# Editing a minibinder against a GNAT family acetyltransferase

The target was a GNAT family acetyltransferase from Ezakiella, or possibly one domain of it. Its binding site combined an exposed β-strand edge, a neighboring helix bearing nonpolar side chains, and nearby loops.

Target sequence: MRSFGNNKNPLLISYDFWPRSFTECGYWYLKKTEKKDRRYFVASIKGKIIAYLSSKDIDMDEGTSVLGLVLDPNFQSCGYGKRIMEKFLAMYFDDYGFDEMTLTVDMFNERAFRLYKSLGFKVVGRGYQIFDGERWQISKGDEKFFVFKKGRILSKMRKMKISYEDFSL

Starting 75-residue minibinder: ERYYLGGLIVDENGYILRPATEEEKEELRRQNPEAARALFGDDDDDSSSSISVISSSDGFTFYASDRPFLPYKLQ

Predicted structure:
Amino acid sequence: MRSFGNNKNPLLISYDFWPRSFTECGYWYLKKTEKKDRRYFVASIKGKIIAYLSSKDIDMDEGTSVLGLVLDPNFQSCGYGKRIMEKFLAMYFDDYGFDEMTLTVDMFNERAFRLYKSLGFKVVGRGYQIFDGERWQISKGDEKFFVFKKGRILSKMRKMKISYEDFSL
Amino acid sequence: ERYYLGGLIVDENGYILRPATEEEKEELRRQNPEAARALFGDDDDDSSSSISVISSSDGFTFYASDRPFLPYKLQ
């Protein structure tokens, strides 16, 4: 954590990577992730951007997609995550006509898990995904959320789902 | 400090200032063609640049695009 004394919007700090090296990565990123089955969103409150969202792996025959959500950490403890997601789910189900939304959440990310539960998401599976971070970032209290195999670190994760029927109001 | 973000001009604190003008987009294309291709895609048509959804009750607004939102620092 190195963002001190300056503009501390974490979403914009990460976008300072647009210097020269990201331009090459940007080409690769856009070619690999510019898929027709994805939509991207930013959410703002009173003109300030506080979240990035995505619907991935859109399948209109099944009426499903996979949620991506990144919240500005400065706004995580203020209930904005729930308010953003309530509005997004309403658009997703009522305006875009989807039947179901899925996501994966790392087991170590307890805040995100509590948020999704509070919105009515239910756990429908478990699995693993590669942890791209470093071993030293994992505290002793968090080791239970990981598996250390063959020089790799796997993060335990939950798959969660919410259907249009589960989304009341 | 100002950023281009999905058709918008945003300040360094994340506040949306205004939509980008077509002149600003063209200037971006001239100054940095690689960044412009990353931000706008291939130049056969600008019709796919962004789709905006505006919801203004209690001040929440969503902006939508079929391209990733990648901030680009302006000169």
């Amino acid at each position: 954590m190195r963002s001190f004394g300056n503009n501390k919007n974490p979403l914009l700090i990460s976008y300072d990577f647009w210097p020269r090296s990201f331009t090459e990565c940007g080409y690769w990123y856009l070619k690999k992730t510019e898929k027709k089955d994805r939509r991207y969103f930013v959410a703002s409150i009173k003109g300030k951007i506080i979240a990035y969202l995505s619907s991935k792996d859109i399948d209109m025959d099944e009426g499903t997609s996979v949620l991506g959500l990144v919240l500005d950490p400065n706004f995580q403890s203020c209930g904005y995550g729930k308010r953003i997601m309530e509005k997004f789910l309403a658009m997703y189900f009522d305006d875009y006509g989807f039947d179901e939304m899925t996501l994966t959440v790392d087991m170590f990310n307890e805040r995100a898990f509590r948020l999704y539960k509070s919105l009515g998401f239910k756990v429908v599976g478990r699995g693993y995904q590669i942890f791209d971070g470093e071993r030293w970032q994992i505290s002793k209290g968090d080791e239970k959320f990981f598996v250390f195999k063959k020089g790799r670190i796997l993060s335990k994760m939950r798959k969660m789902k919410i259907s249009y029927e589960d989304f009341s109001l | 400090e100002r950023y281009y973000l999905g058709g918008l001009i945003v300040d360094e604190n994340g506040y949306i200032l205004r939509p980008a003008t077509e002149e600003e987009k063209e200037e971006l294309r001239r100054q940095n063609p690689e960044a412009a291709r990353a931000l706008f895609g291939d130049d056969d048509d600008d019709s796919s640049s962004s789709i905006s959804v505006i919801s203004s009750s209690d001040g929440f607004t969503f902006y939508a695009s079929d391209r990733p939102f990648l901030p680009y620092k302006l000169q």

Structures and changes in binding were all computed, not measured in a laboratory.

At the start, binder Gly59, Thr61, Tyr63 and Ser65 formed backbone hydrogen bonds with target Lys46, Ser44, Val42 and Tyr40. Binder Phe60 and Phe62 reached the target helix around Ile84, while binder Gly14 and Ile16 paired with target Ile49 and Gly47. Each variant was made from the best design so far, called the baseline.

## 1. N13F and Y72I

N13F with Y72I ranked about level with the baseline. Binder Phe13 kept the backbone hydrogen bond to target Lys48, added one to Asn9, and lay against Asn6 and Asn7. Binder Ile72 reached target Phe22, whereas the tyrosine had lacked a steady partner. Elsewhere, packing with target Val42 and Trp18 was lost. The added contacts brought no net predicted benefit, and neither edit was kept.

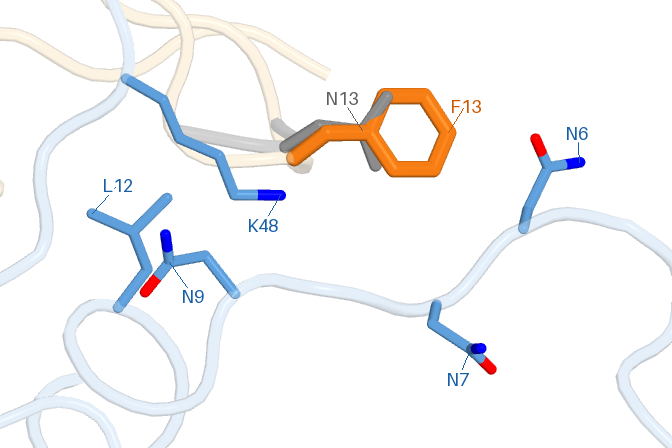
N13F is shown near target Asn6, Asn7, Asn9 and Lys48, with the old side chain gray, the new one orange and target residues blue. Throughout, dashed lines are the polar contacts of just the one model drawn; the description keeps to bonds found in a majority of the models.

## 2. A64G and L70K

The predicted effect of A64G with L70K was negative. In the binder's pairing strand, Ala64 had rested on target Phe41, which glycine only grazed. In the following loop, position 70 moved from target Tyr29 to Trp28. Glycine removes a methyl group and tends to loosen strands, while lysine adds charge at a nonpolar contact, so either could have contributed. The baseline stood.

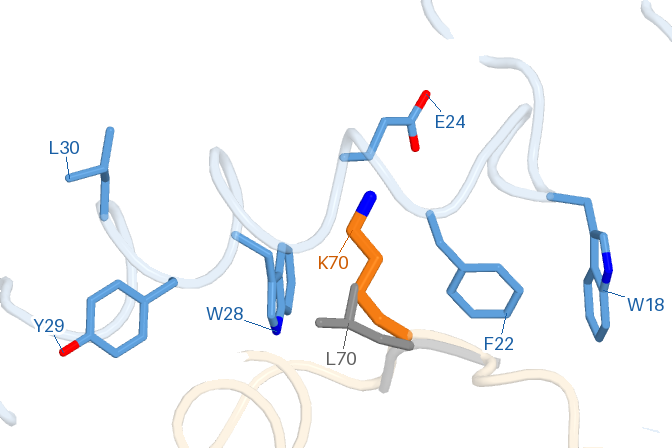
L70K appears with target Phe22, Trp28, Tyr29 and Leu30.

## 3. V10F and Y72F

V10F with Y72F scored far below the baseline and was discarded. Binder Val10 had sat against target Ile49, while binder Tyr72 had no stable contact. The variant could not be placed confidently, leaving no new contacts to interpret. Crowding by the larger ring at position 10 was only a possibility.

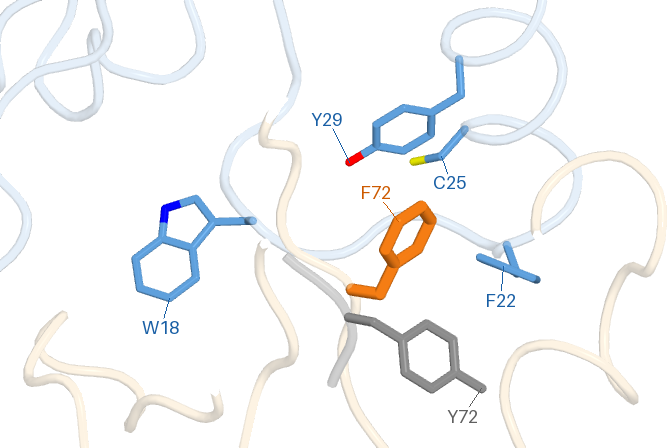
Y72F is drawn with target Trp18, Phe22, Cys25 and Tyr29.

## 4. L5M, S65M and L70A

Together, L5M, S65M and L70A were strongly disfavored by the calculation. Binder Met5 gained packing against target Trp18 and Ile49, and binder Met65 against Tyr40 and Val42, with its backbone bond intact. Binder Ala70 touched target Leu30 instead of Tyr29. Losing leucine's broad contact with that ring may have outweighed the gains, though no edit was tested alone. All were dropped.

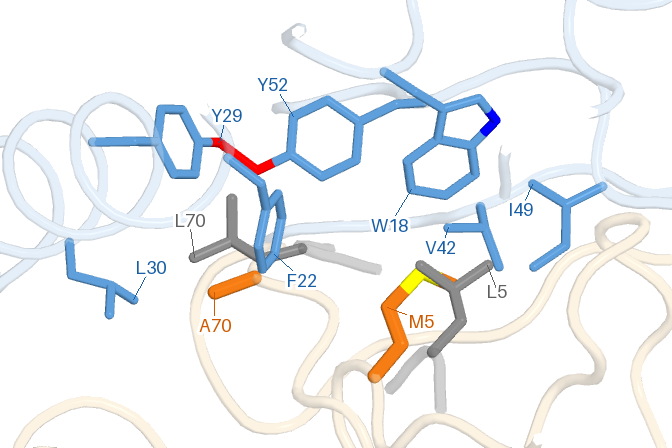
L70A and L5M are shown among target Trp18, Tyr29, Leu30 and Ile49.

## 5. L5P and P71Q

L5P with P71Q ranked far worse and was not retained. Binder Leu5 had only brushed target Ile49 and Tyr52, and binder Pro71 had leaned on target Trp18. No reliable arrangement emerged for the variant. Because proline lacks a backbone amide hydrogen, it may have disturbed the binder's first strand.

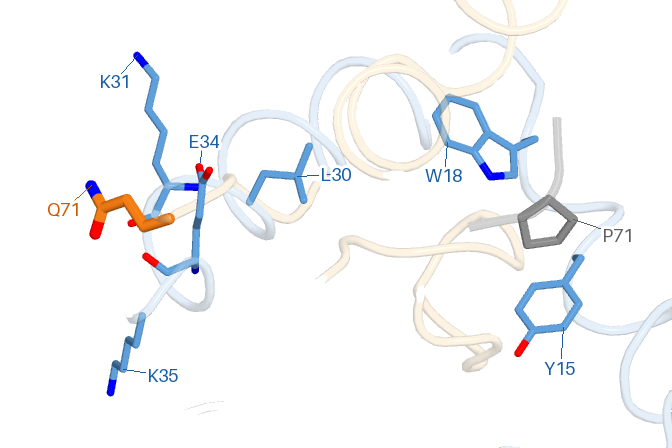
P71Q, laid onto the earlier design's pose, appears with target Tyr15, Trp18 and Leu30.

## 6. G14F, I51A and F60H

By the model, G14F, I51A and F60H made the design much less likely to bind. Binder Gly14 had paired with the backbone of target Ile49, and binder Phe60 had nestled among target Ile45, Tyr80 and Ile84; binder Ile51 had no regular partner. The variant's placement was uncertain. Bulk at a close backbone contact and a polar ring in nonpolar surroundings were both plausible causes. The baseline was unchanged.

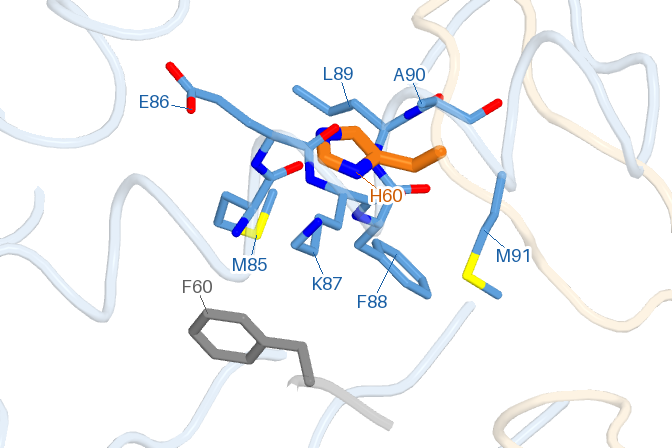
F60H, overlaid on the earlier pose, is shown with target Lys87, Phe88 and Met91.

## 7. N13Q, F69M and L70M

The variant carrying N13Q, F69M and L70M scored below the baseline and was set aside. Binder Gln13 preserved the bond to target Lys48, and binder Met70 spread from target Tyr29 onto Phe17 and Trp28 as well. Binder Met69 still covered target Tyr40, Phe41 and Val42 but lost Tyr52, suggesting that a flexible chain filled this aromatic patch less well than a ring.

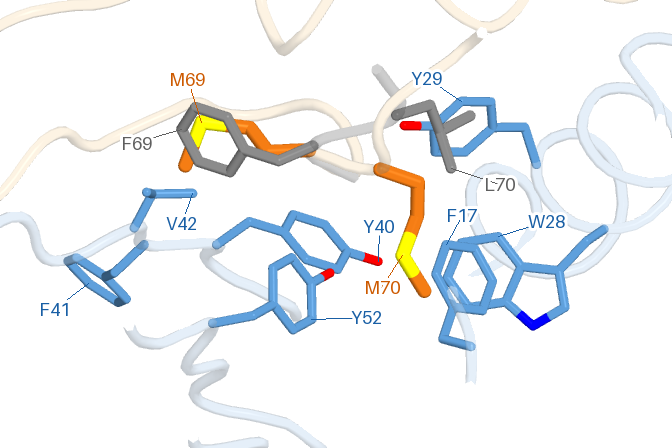
F69M and L70M appear beside target Trp28, Tyr29, Tyr40 and Tyr52.

## 8. E12K, L39K and F69I

E12K, L39K and F69I had a large negative predicted effect. Binder Lys12 gained a backbone hydrogen bond to target Ser3, and binder position 39 still made no steady contact. Like methionine, Ile69 missed target Tyr52, again hinting that the ring mattered. Lysine at 39 might also have unsettled the binder's own helix. None was kept.

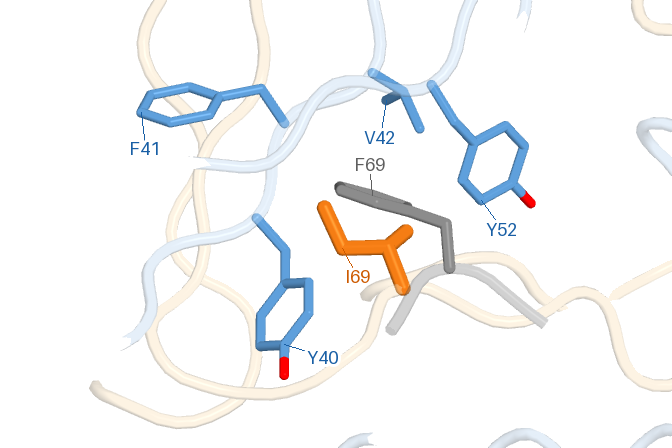
F69I is drawn with target Tyr40, Phe41, Val42 and Tyr52.

## 9. I16V and R37E

I16V with R37E left the ranking essentially unchanged, so the baseline stayed. Binder Val16 retained both the backbone bond to target Gly47 and the packing against Ile49, suggesting that the smaller branched side chain sufficed. Binder Arg37 had merely skimmed target Leu30, so reversing its charge had little interface to disturb.

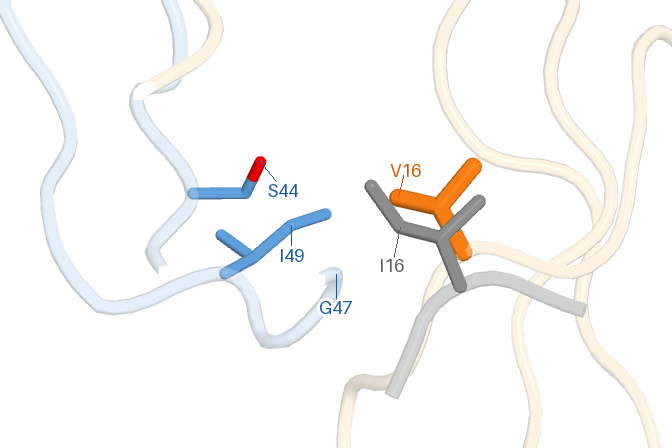
I16V is shown next to target Ser44, Gly47 and Ile49.

## 10. V10W, I16Y and S65L

V10W, I16Y and S65L ranked far worse and were discarded. Binder Val10 and Ile16 had both lain against target Ile49, and binder Ser65 had paired with target Tyr40. The model found no dependable placement afterward. As in variant 3, an aromatic residue at position 10 accompanied this result, consistent with crowding but not proof of it.

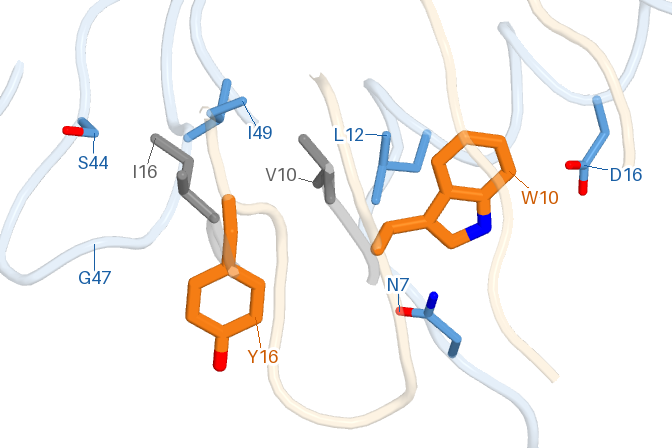
I16Y and V10W, superimposed on the earlier pose, appear with target Leu12, Gly47 and Ile49.

## 11. R67F, L70P and P71L

The combination of R67F, L70P and P71L was disfavored by the calculation. Binder position 67 went from grazing target Tyr40 to packing against Thr33, and binder Leu71 kept proline's contact with target Trp18. Binder Pro70, however, lost target Tyr29 without finding another partner. That loss, or proline's constraint on the loop, may have been responsible. The baseline held.

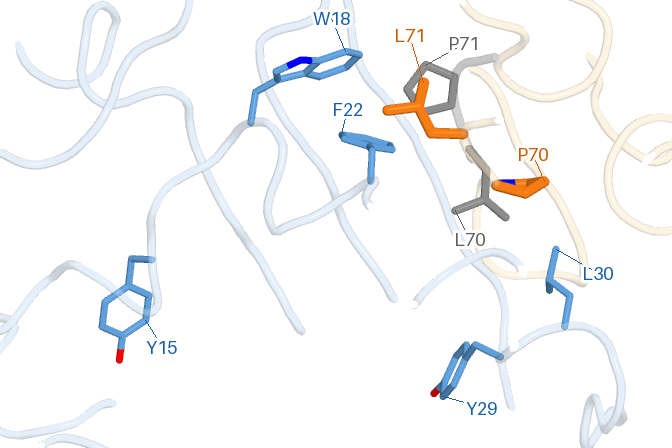
P71L and L70P are drawn with target Trp18, Phe22 and Tyr29.

## 12. E34F and S57E

For E34F with S57E, the predicted effect was roughly neutral. Phe34 gave a binder helix a new contact with target Phe22, while binder Pro71 lost target Trp18. Binder Glu57, like the serine, only brushed target Lys87 and formed no salt bridge despite their opposite charges. Neither edit was carried forward.

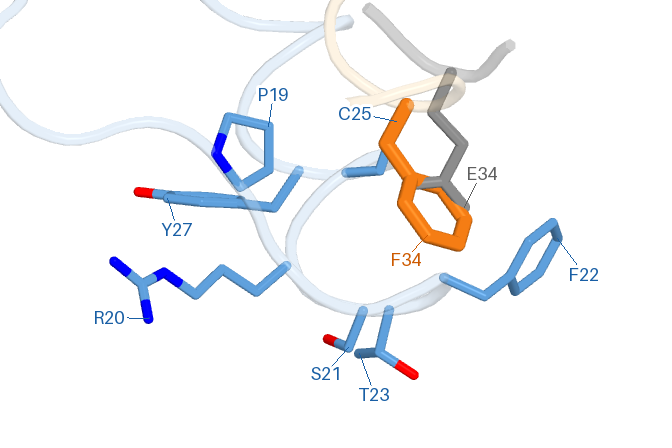
E34F appears near target Pro19, Ser21, Phe22 and Cys25.

## 13. R37F, A38S and T61F

R37F, A38S and T61F scored below the baseline and were dropped. The binder's helix positions 37 and 38 lost their faint contact with target Leu30. Binder Phe61 maintained the backbone bond to target Ser44, but its ring added no packing. Binder Leu70 also left target Tyr29, so the cost may have been indirect.

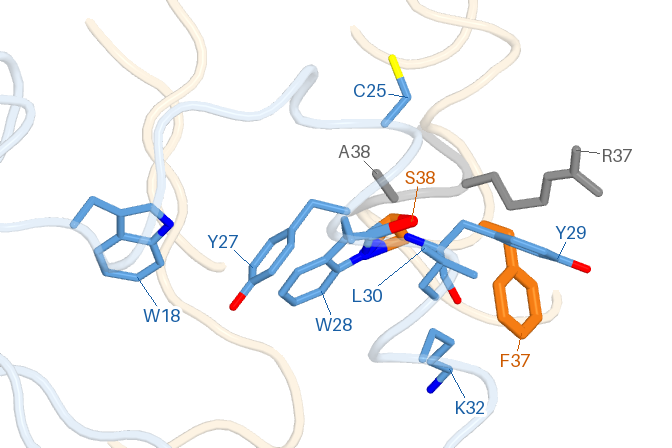
A38S and R37F are shown with target Trp28, Tyr29 and Leu30.

## 14. F69Y and Y72S

With F69Y and Y72S, the design was much less likely to bind, by the model. Binder Tyr69 kept all of phenylalanine's partners, including target Tyr52, and binder Ser72 gained target Phe22. The contacts did not explain the drop. A poorly accommodated hydroxyl at 69 or a less stable strand at 72 was conceivable. Neither edit was retained.

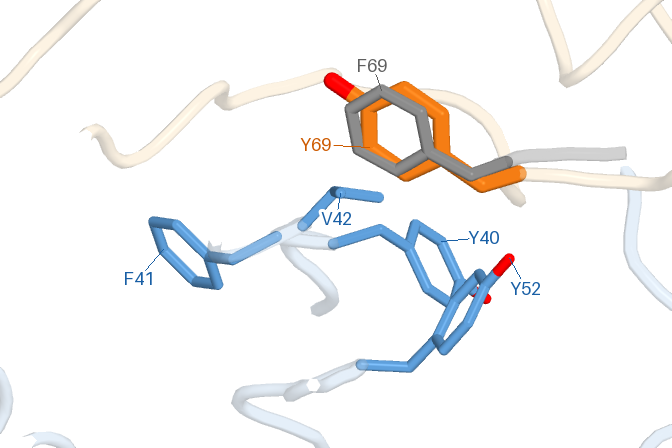
F69Y is drawn among target Tyr40, Phe41, Val42 and Tyr52.

## 15. N32D and D66N

N32D with D66N ranked better, and both edits entered the baseline. Binder loop position 32 had no steady target contact before or after. Binder Asn66 lightly touched target Arg39, in addition to the Arg38 and Tyr40 that aspartate had grazed. Elsewhere, binder Tyr15 gained target Gly47 and binder Phe60 gained target Ile50, while some packing with target Val42 and Trp18 disappeared. Removing a negative charge near arginines would not ordinarily help, so the direct contacts left the gain unexplained; a subtle repositioning was possible.

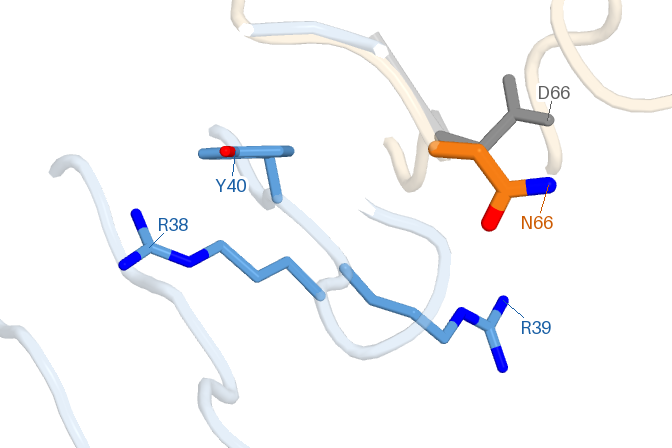
D66N appears alongside target Arg38, Arg39 and Tyr40.

## 16. Y3W and Y15H

Against the new baseline, Y3W with Y15H had a negative predicted effect. Neither residue at binder position 3 engaged the target steadily. Binder His15 kept target Lys48 but lost Gly47, and binder Phe60 lost target Ile50. The packing gained in variant 15 was thus undone, perhaps because the smaller ring covered less of the target's turn, although other contacts formed. Both edits were rejected.

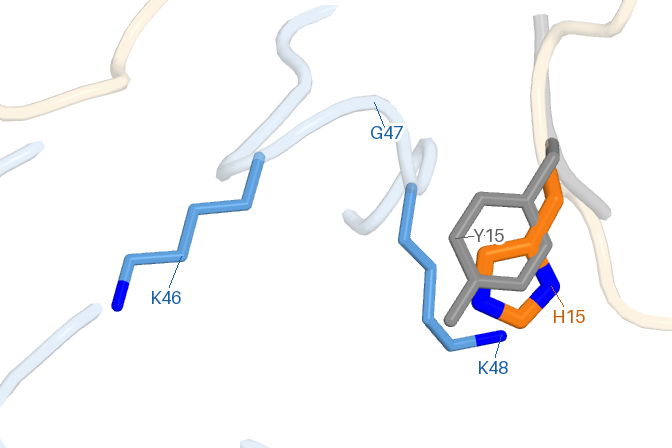
Y15H is shown with target Lys46, Gly47 and Lys48.

## 17. E34L, F60N and L70W

E34L, F60N and L70W ranked worse, leaving the baseline in place. Binder Phe60 had packed among target Ile45, Ile50, Tyr80, Arg83 and Ile84, whereas asparagine offered only a hydrogen bond to Arg83. Binder Leu34 scarcely reached target Phe22, and binder Trp70 kept target Tyr29 but lost Cys25. Emptying the largely nonpolar pocket around position 60 seemed the likeliest cost.

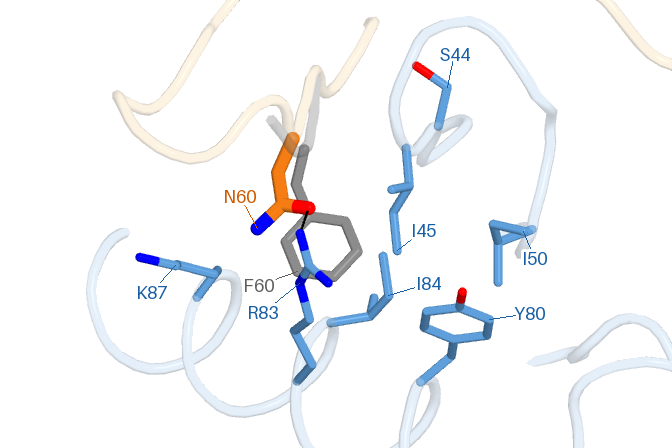
F60N is drawn with target Ile45, Ile50, Tyr80, Arg83 and Ile84.

## 18. E12A, R67Y and P71L

E12A, R67Y and P71L were favored by the calculation, and all were kept. Binder Pro71 had rested on target Pro19; leucine also reached Met1 and Ser21 and formed backbone hydrogen bonds with Arg20 and Phe22. Binder Ala12 remained marginal, and Tyr67 gave up arginine's packing with target Thr33.

Replacing proline frees a backbone amide for hydrogen bonding, making P71L a plausible contributor, though it was never isolated. In variant 11 it had produced no such pairing, possibly because of the neighboring Pro70 or the different baseline.

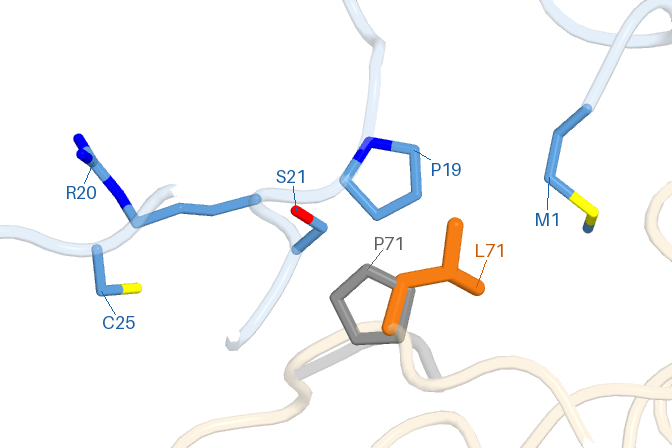
P71L appears with target Met1, Pro19, Arg20 and Ser21.

## The best design and what the predictions favored

Variant 18 was the best overall. It carried E12A, N32D, D66N, R67Y and P71L, ranked better than the start, and had a confidently predicted interface.

Final sequence: ERYYLGGLIVDANGYILRPATEEEKEELRRQDPEAARALFGDDDDDSSSSISVISSSDGFTFYASNYPFLLYKLQ

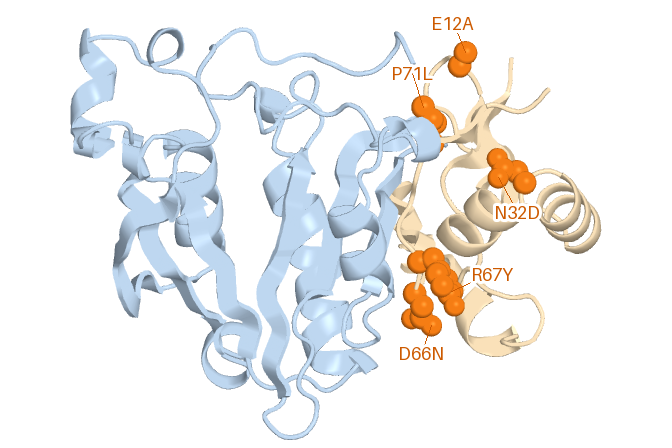
The whole final complex is shown with the target pale blue, the binder pale orange and side chains differing from the start as orange spheres.

The predictions favored a binder strand whose positions 61, 63 and 65 paired with target Ser44, Val42 and Tyr40. Nonpolar side chains lay between them: binder Phe60 near target Ile45 and Ile84, Phe62 (never edited) against Leu53, Phe88 and Met91, and Ala64 on Phe41. Binder Gly14, Tyr15 and a branched isoleucine or valine at 16 held the target's Gly47 to Ile49 segment.

Beyond the strand, the favored design kept phenylalanine at 69 against target Tyr40 to Val42, had neutral asparagine at 66, and placed leucines at 70 and 71 along the target's Pro19 to Phe22 loop, with backbone pairing at 71.

Because edits always came in groups, preferences at single positions remained inferences. With that limit, the predictions favored avoiding polar replacements at 60, aromatic bulk at 10 or 14, proline at 5, glycine at 64, and every tested substitute for Phe69 or Leu70, even when new contacts appeared elsewhere.